# Fitting a nanobody to the helical face of a HEPN domain

The surface this nanobody covers is mostly helical, with two aromatic side chains, a tryptophan and a tyrosine, at its center. An acidic stretch runs from there into the tail of the chain, and a neighboring helix adds a polar rim. The target is a HEPN domain-containing protein from unclassified Chloroflexota. Nothing here has been tested at the bench: all structures and effects on binding are computed.

Target sequence: MDWKVQVKTELDLARAAREAGNEGKARVCARRAAGYVIGEYLRQRELPSVRSSAYARLQYLRSLPNISPQVRNVTDHFLVRITPDHTLPVEVDLLSEVRWLAYELLADIIE

Starting nanobody: QVQLQESGGGLVQAGGSLRLSCTVSGRTDSRGSLGWFRQAAGKGREFVAAMKVSSDATYHTDSVKGRFTISKDSAKNTMYLQMNSLKPEDTAVYYCAHRRKSAGGPGADAYRNWGQGTQVTVSS

Predicted complex (target, then binder):
Amino acid sequence: MDWKVQVKTELDLARAAREAGNEGKARVCARRAAGYVIGEYLRQRELPSVRSSAYARLQYLRSLPNISPQVRNVTDHFLVRITPDHTLPVEVDLLSEVRWLAYELLADIIE
Amino acid sequence: QVQLQESGGGLVQAGGSLRLSCTVSGRTDSRGSLGWFRQAAGKGREFVAAMKVSSDATYHTDSVKGRFTISKDSAKNTMYLQMNSLKPEDTAVYYCAHRRKSAGGPGADAYRNWGQGTQVTVSS
Repeated sequence: MDWKVQVKTELDLARAAREAGNEGKARVCARRAAGYVIGEYLRQRELPSVRSSAYARLQYLRSLPNISPQVRNVTDHFLVRITPDHTLPVEVDLLSEVRWLAYELLADIIE
Repeated sequence: QVQLQESGGGLVQAGGSLRLSCTVSGRTDSRGSLGWFRQAAGKGREFVAAMKVSSDATYHTDSVKGRFTISKDSAKNTMYLQMNSLKPEDTAVYYCAHRRKSAGGPGADAYRNWGQGTQVTVSS
């Protein structure tokens, strides 16, 4: 499966959820999209895909000893627990951060 | 090797406009990208915008989206950053950089080819 198709599909779902006022679903979709980006990074580096879940891939990325502060911050934004009112405790746009992560990890720009 | 040189920086009043140029010489990776970064005094370099070498695909960081536009003129081997509605917080040294397709990764050293920088100062 082309990773760009998987990412675009999840971003489209995230945008639709946001338009419907469902930020919780938008976050879940954005997190899945990030998982596909990290999965492609692992595949290109011939690293074993230890877990299939987006959560496991985000945890792996965060654990890297030479991770940049910017990559660490972005992964933390995807891992932050949503508040009881279904909002993030920080003011960030996870959909934009998926595109940034793809640029950073894969040197590619998602349309 | 790729060499990059920025120009077009200067002093401008808040709300004003400025266009930066990045002249590129040497072999670029046609599957890679060119980007703009900035560094305010006492801070690390931050990503501003990027575009693919061989297409019109662009990406801008949220703080500049709608105000800054990255573009290129392939005939002149030049990338531009059009900066509109400038704010004092845009004050920084601006750098252009080239990134090979294969250089993606989670580390801070993904870019190997940098210009020397051009100062942009936005007065209030």

Residues are numbered sequentially along each chain, without an antibody numbering scheme. Every swap is in the binder, and each variant is built on and compared with the template, the best design so far.

## CDR3 and CDR2 along the central helix

Arg99His modifies the binder's CDR3, and predicted affinity falls sharply. The arginine packs against target Glu104 and Ala107, forms a salt bridge with that glutamate, and hydrogen-bonds to the backbone of target Tyr103 and Glu104. The histidine variant has no reliable placement. A shorter, mostly neutral side chain probably cannot span the same partners.

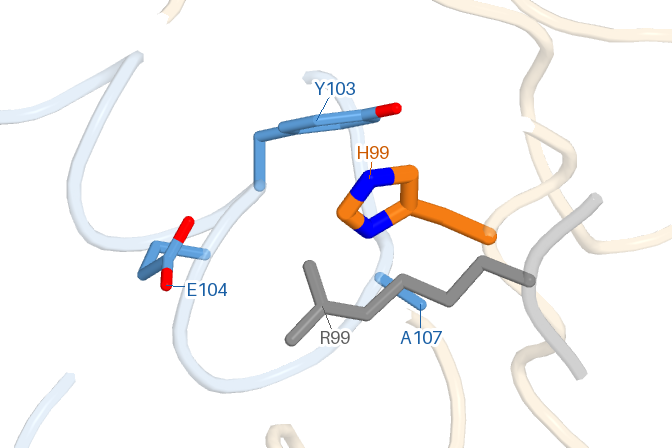
Arg99His near target Tyr103, Glu104 and Ala107, with the old side chain gray, the new one orange and the target's residues blue. In every panel, a dashed line is a polar contact in that particular model; a bond that most other predictions lack is treated as absent in the text.

Ala57Phe/Arg100Asp/Pro106Gly makes for a much worse binder in the prediction. In the template, Ala57 of CDR2 rests on target Ile109, and Arg100 of CDR3 grazes target Ala107. The binder's Pro106 lies against target Tyr41, Leu61, Leu64 and Leu105, with backbone hydrogen bonds to target Ser68. Glycine would give up that nonpolar surface and loosen the loop, but no clear complex emerges to assign blame.

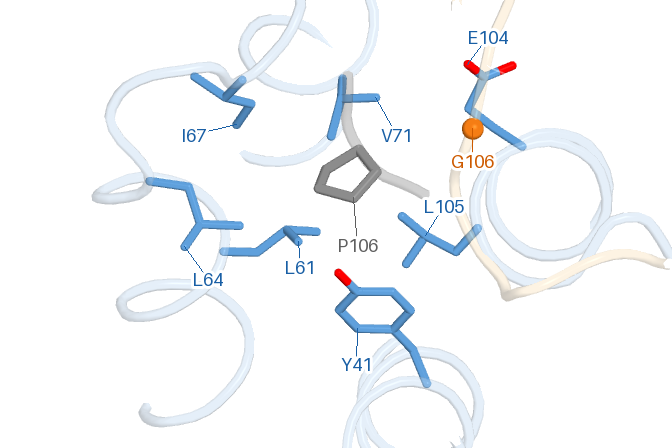
Pro106Gly laid onto the template's pose, near target Tyr41, Leu61, Leu64 and Leu105.

The Asp56Ser/Arg100Asp/Pro106Gly variant is predicted to be a weaker binder than the template, and its position is also uncertain. The binder's Asp56, in CDR2, has no lasting target contact to lose. Suspicion therefore falls on the two CDR3 swaps shared with the previous variant, though neither is tested alone.

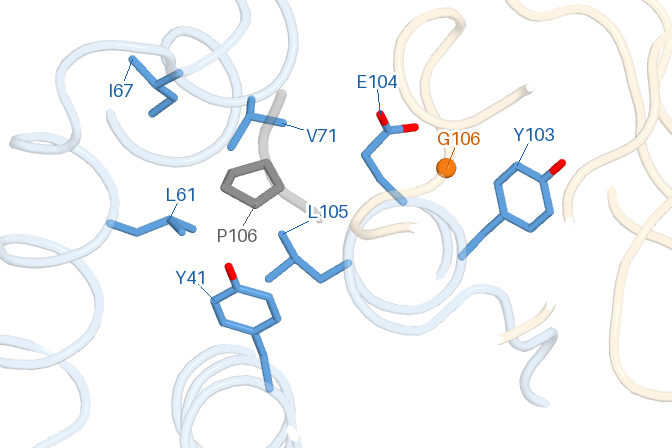
Pro106Gly laid onto the template's pose, near target Tyr41, Leu61 and Leu105.

As far as modelled binding goes, Ala50Trp is highly detrimental. The small CDR2 alanine sits directly against target Tyr103, and with tryptophan there the binder finds no convincing fit. The likely reason is crowding, since the target already supplies a large ring at this spot.

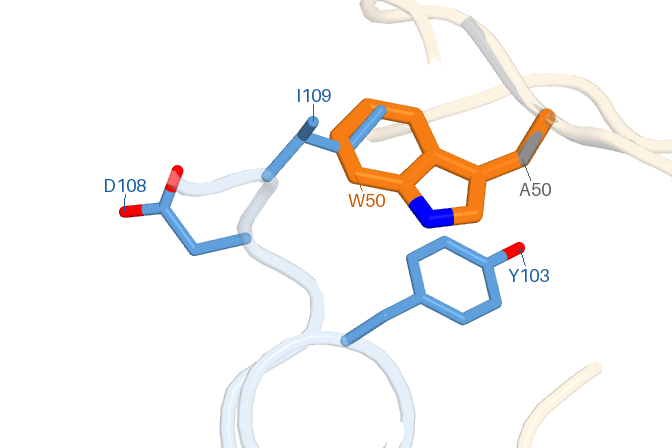
Ala50Trp laid onto the template's pose, beside target Tyr103, Asp108 and Ile109.

## The CDR3 tip and the polar rim

In silico, the predicted affinity of Arg100Ser/Pro106Ser/Tyr111Lys is about on par with the template's, and the template is kept. Ser100 makes no steady contact, Ser106 only brushes target Arg45, and Lys111 gives up the tyrosine's packing and hydrogen bond with target Tyr103. Hydrogen bonds from binder Ser33, Gly104 and Gly105 also go. Meanwhile binder Arg112 gains a salt bridge with target Glu104, which may offset some losses. The proline's nonpolar contacts appear to be replaceable.

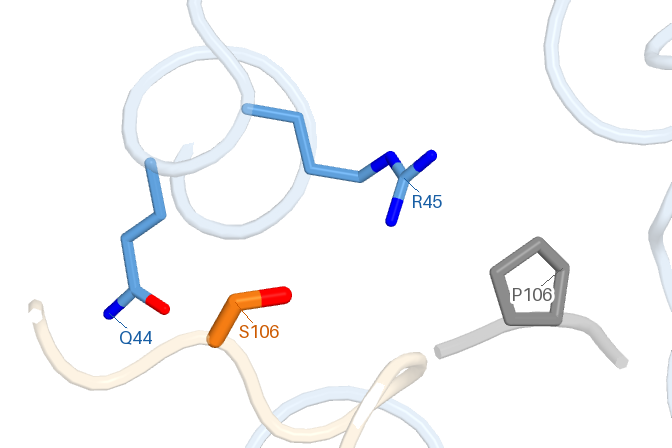
Pro106Ser near target Gln44 and Arg45, with the old binder laid onto the new pose.

In simulations of the complex, Tyr59Phe/Arg99Tyr/Pro106Arg is predicted to bind far more favorably, and it becomes the template. In CDR2, Phe59 loses a hydrogen bond to the backbone of target Ser96 but still packs on target Arg99 and Trp100. The binder's Tyr99 gives up the salt bridge, lies against target Tyr103, Glu104 and Ala107, and keeps a hydrogen bond to the glutamate's backbone. Its Arg106 leaves the proline's nonpolar patch to pack on target Gln44 and bond to that residue's backbone.

The pose shifts as well. Binder Lys101 now packs on target Ala107, the backbone of binder Gly107 bonds to target Gln44, and binder Ala108 meets target Tyr41, while the hydrogen bonds from binder Ser33, Gly104 and Gly105 disappear. The gain may come from this broader reseating of CDR3, and no single swap can claim it.

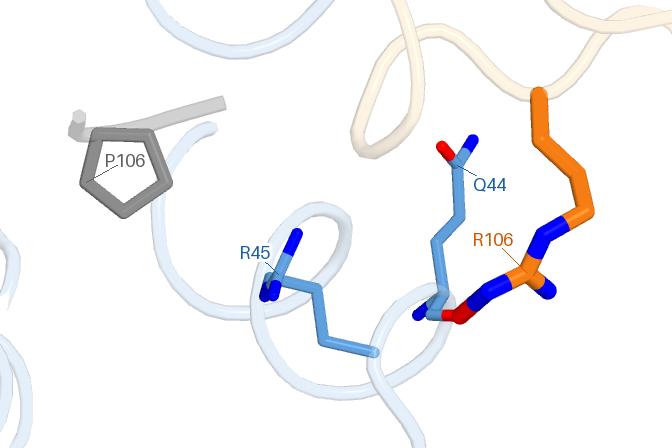
Pro106Arg near target Gln44 and Arg45, with the old binder laid onto the new pose.

## CDR1 and the CDR3 backbone

With Arg31Tyr in CDR1, predicted affinity drops steeply and the complex becomes ill-defined. The arginine only skims target Ala107, so the contacts do not explain a loss this large.

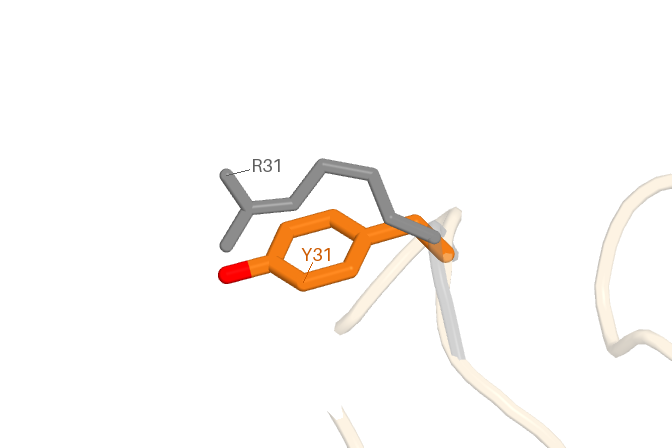
Arg31Tyr laid onto the template's pose, with no target residue close enough to be drawn.

Against the target, Gly107Arg is expected to give a far poorer binder. This CDR3 glycine hydrogen-bonds to target Gln44 through its backbone, and the arginine variant has no dependable pose. Glycine needs little room and can adopt backbone angles that strain other residues, and either property could matter here.

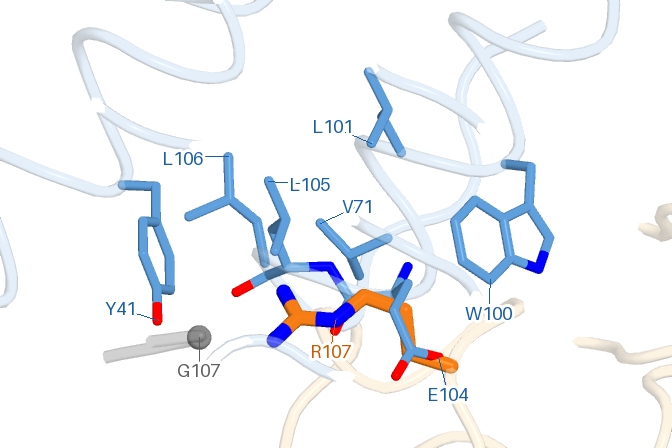
Gly107Arg laid onto the template's pose, near target Tyr41, Trp100, Glu104 and Leu105.

Arg31Tyr/Phe59Tyr/Tyr99Ser is computed to be a much weaker binder, with no settled orientation. It restores the hydroxyl at binder position 59 and removes the ring that covers target Tyr103, Glu104 and Ala107. Arg31Tyr is damaging enough alone that the other two swaps cannot be judged.

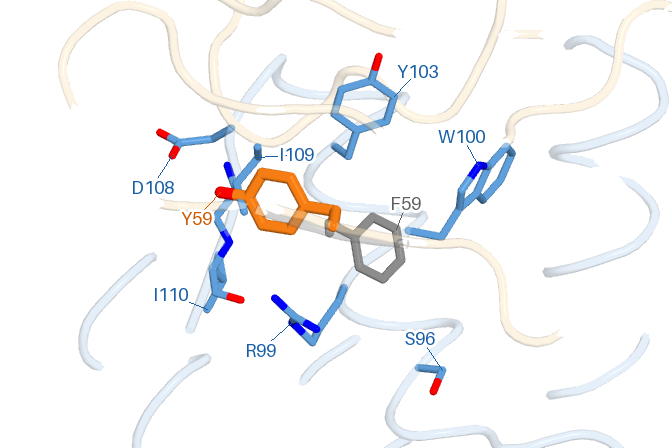
Phe59Tyr laid onto the template's pose, near target Ser96, Arg99, Trp100 and Tyr103.

For predicted binding, Phe59Tyr/Gly107Leu/Ala108Ile is strongly unfavorable. The binder's Ala108 nestles against target Tyr41, Gln44 and Arg45, with backbone hydrogen bonds to the last two. Enlarging both it and the adjacent glycine may hold the loop away from the rim, although the variant's geometry is too uncertain to show this.

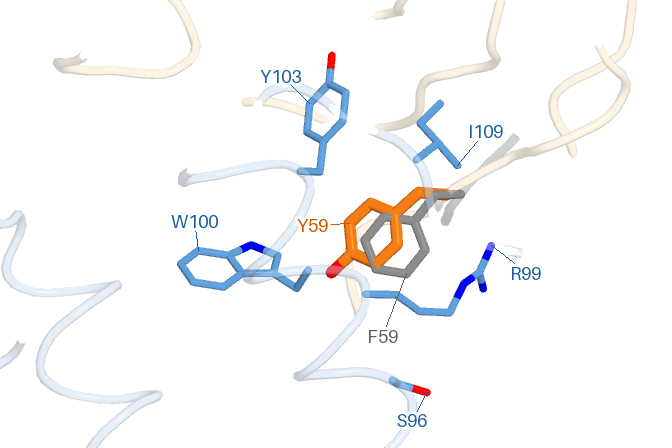
Phe59Tyr near target Ser96, Arg99, Trp100 and Tyr103.

## The aromatic center and its acidic flank

The computed affinity of Tyr99Ile declines sharply relative to the template's. Isoleucine still touches target Tyr103, but loses the packing on target Glu104 and Ala107 and the hydrogen bond to the target's backbone. Binder Lys101 comes off target Ala107 and binder Arg106 lets go of target Gln44, while binder Ser33 regains its bond to target Tyr103. The tyrosine's reach and polar tip thus seem to help position the rest of CDR3.

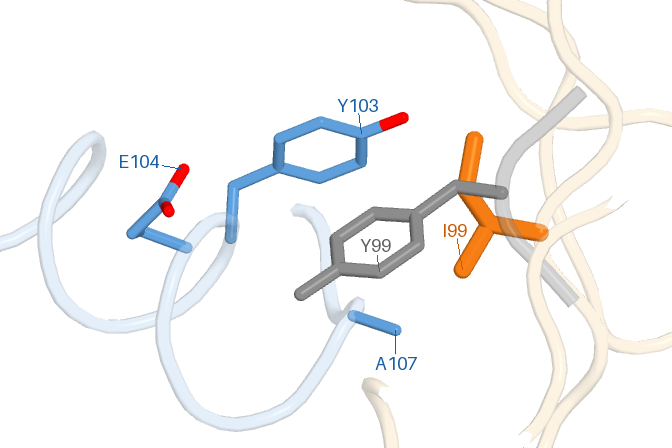
Tyr99Ile beside target Tyr103, Glu104 and Ala107.

In the modelled complex, Ser33Asn/Phe59Tyr/Tyr99Arg binds far less favorably, and its contacts cannot be read with confidence. The binder's Ser33, in CDR1, lightly touches target Tyr103. The other two swaps restore starting residues, which may not suit the shifted pose, but the larger asparagine could equally be responsible.

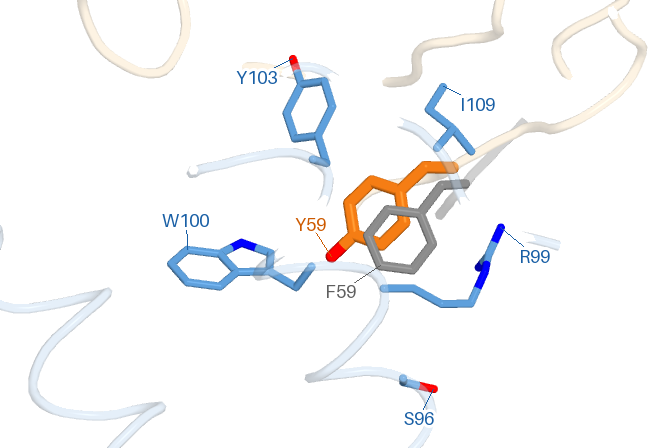
Phe59Tyr with target Arg99, Trp100, Tyr103 and Ile109 nearby.

Ala50Leu/Gly107Ser/Arg112Ala sends predicted affinity far down and leaves the pose unresolved. It adds bulk against target Tyr103, replaces the glycine bonded to target Gln44, and removes the salt bridge from binder Arg112 to target Glu104. Any of the three could be costly.

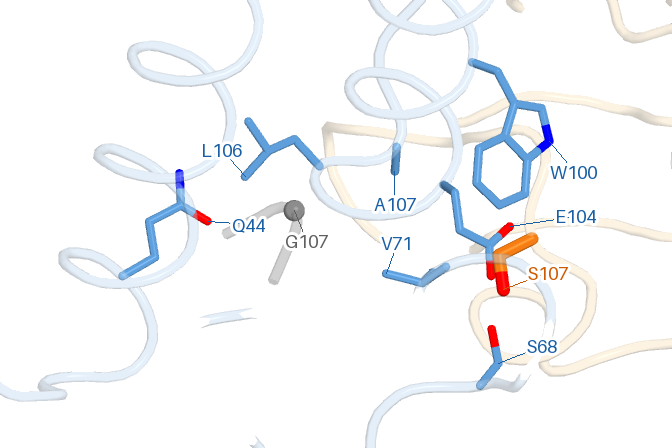
Gly107Ser laid onto the template's pose, near target Gln44, Trp100 and Glu104.

Lys52Arg/Tyr99Phe/Arg106Thr makes a much worse binder by prediction, with no trustworthy placement. In the template, Lys52 of CDR2 pairs with target Asp108 and packs on target Ile109, close to the like charge of target Lys4. Arginine keeps the charge but changes the shape. Phenylalanine lacks the hydroxyl that can bond to the backbone of target Glu104, and threonine may be too short for target Gln44. These effects cannot be separated.

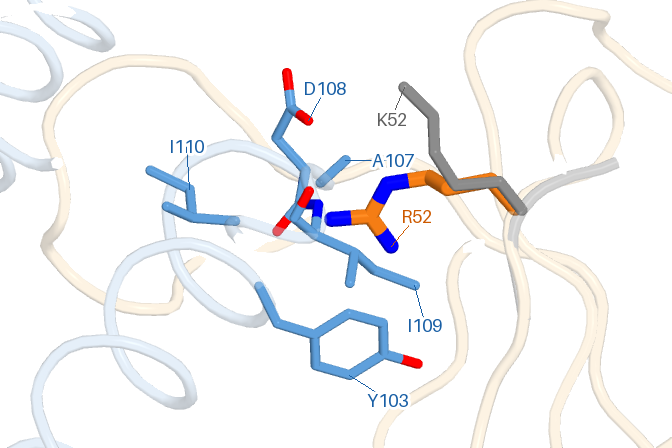
Lys52Arg laid onto the template's pose, near target Tyr103, Asp108 and Ile109.

The Phe59Gln/Tyr99Val/Lys101Ala variant is expected to bind far more weakly than the template. It puts a polar amide against target Trp100, shortens binder residue 99 much as isoleucine does, and deletes the salt bridge from binder Lys101 to target Asp108. No firm pose results, plausibly because several supports go at once.

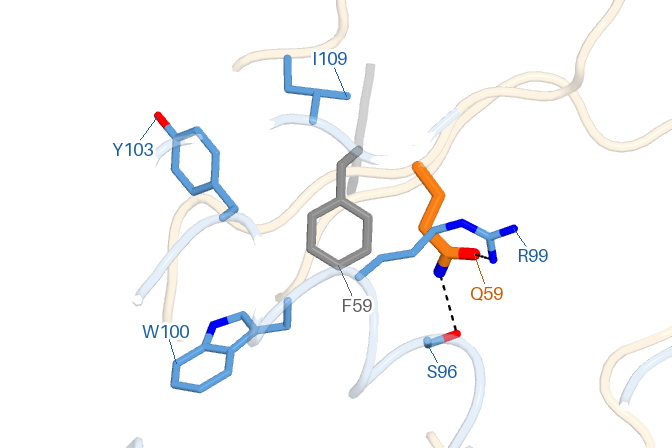
Phe59Gln near target Ser96, Arg99, Trp100 and Tyr103.

## From the rim to the central tryptophan

Where modelled binding is concerned, Gly107Leu is very harmful. The template's backbone bond to target Gln44 gives way to an indeterminate complex. A charged and a nonpolar side chain have now each had this effect alone, which points to space or backbone shape more than polarity.

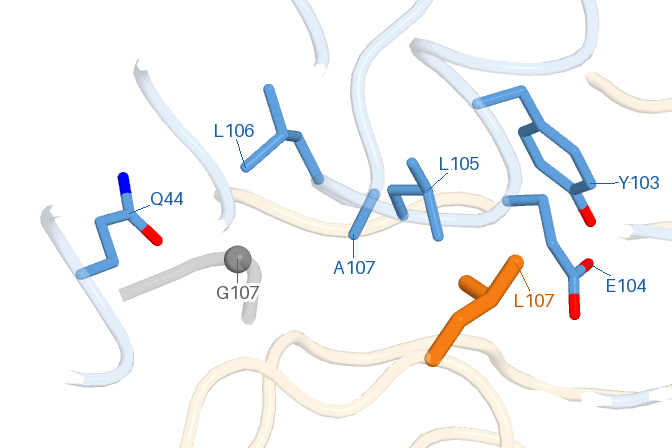
Gly107Leu laid onto the template's pose, near target Gln44, Glu104 and Leu105.

Computed affinity for the target falls a long way with Lys52Arg/Phe59Ile/Tyr99Leu, and the binder cannot be placed reliably. The swaps alter its contacts with target Asp108, Trp100 and Glu104, respectively. Leucine, like isoleucine at binder position 99, has no polar tip and may account for much of the loss, so this says little about isoleucine at 59.

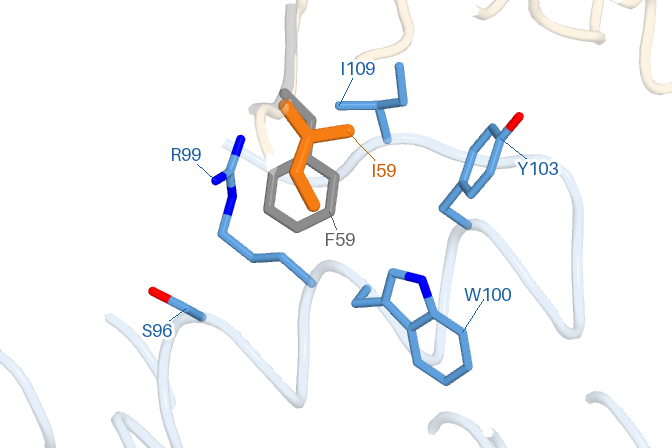
Phe59Ile near target Arg99, Trp100, Tyr103 and Ile109.

The Phe59Leu variant is predicted to bind more favorably, and it takes over as the template. Leucine keeps the phenylalanine's packing on target Arg99 and Trp100 and adds contact with target Tyr103. A branched aliphatic side chain may fit between the two target rings more snugly than a third flat ring does.

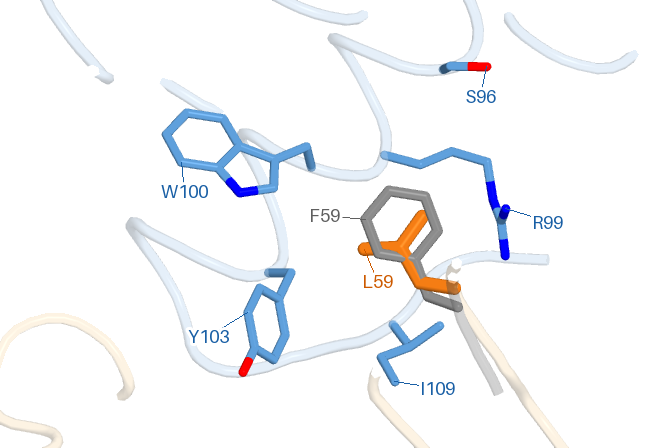
Phe59Leu among target Arg99, Trp100 and Tyr103.

Ser33Leu/Tyr99Gln/Arg112Gln lowers predicted affinity greatly and yields no clear binding geometry. In this template, Ser33 just reaches target Tyr103 and Ile109, while Arg112 hydrogen-bonds to target Tyr103 and pairs with target Glu104. The variant adds bulk at the first site, removes the ring from binder position 99 and neutralizes the arginine, so it probably disturbs the center from several sides.

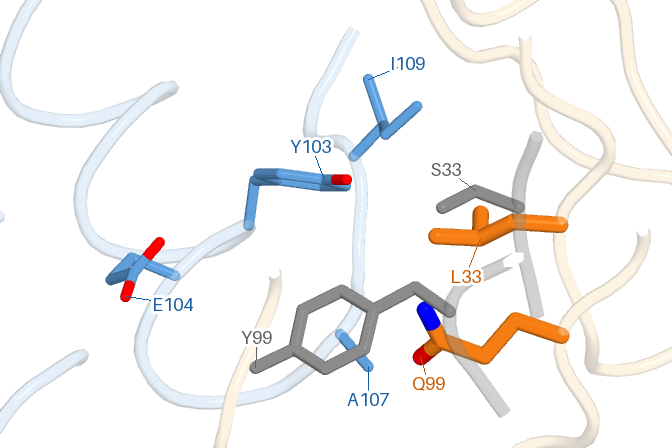
Tyr99Gln and Ser33Leu near target Tyr103, Glu104, Ala107 and Ile109.

## What this target wants

The best design overall carries Tyr59Leu/Arg99Tyr/Pro106Arg relative to the start. It is predicted to bind far better than the starting nanobody, with a confidently modelled interface.

Final nanobody: QVQLQESGGGLVQAGGSLRLSCTVSGRTDSRGSLGWFRQAAGKGREFVAAMKVSSDATLHTDSVKGRFTISKDSAKNTMYLQMNSLKPEDTAVYYCAHYRKSAGGRGADAYRNWGQGTQVTVSS

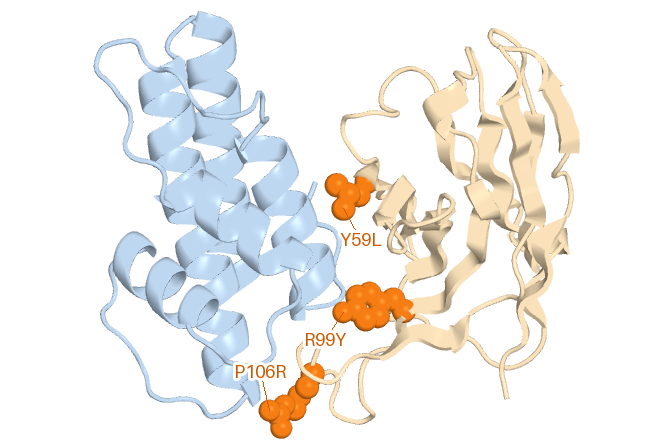
The final complex, with the target pale blue, the binder pale orange and the side chains that differ from the start as orange spheres.

The predictions favor close nonpolar packing around target Trp100 and Tyr103, supplied by the binder's framework Phe47, a small Ala50 and a leucine at 59. At binder position 99 they favor tyrosine, which spans target Tyr103, Glu104 and Ala107 and offers a hydrogen bond to the backbone.

The favored design meets the acidic flank with positive charges: binder Lys52 and Lys101 pair with target Asp108, and binder Arg112 with target Glu104. These are only ever changed alongside other residues, so their individual worth is uncertain. At the rim, binder Arg106, Gly107 and Ala108 hold target Gln44, largely through hydrogen bonds involving backbone atoms, and binder Asp109 pairs with target Arg45.

The clearest things to avoid, according to the predictions, are a large side chain at binder position 50, a replacement for the glycine at 107, a shorter residue at 99 and, for reasons the contacts leave open, tyrosine at 31.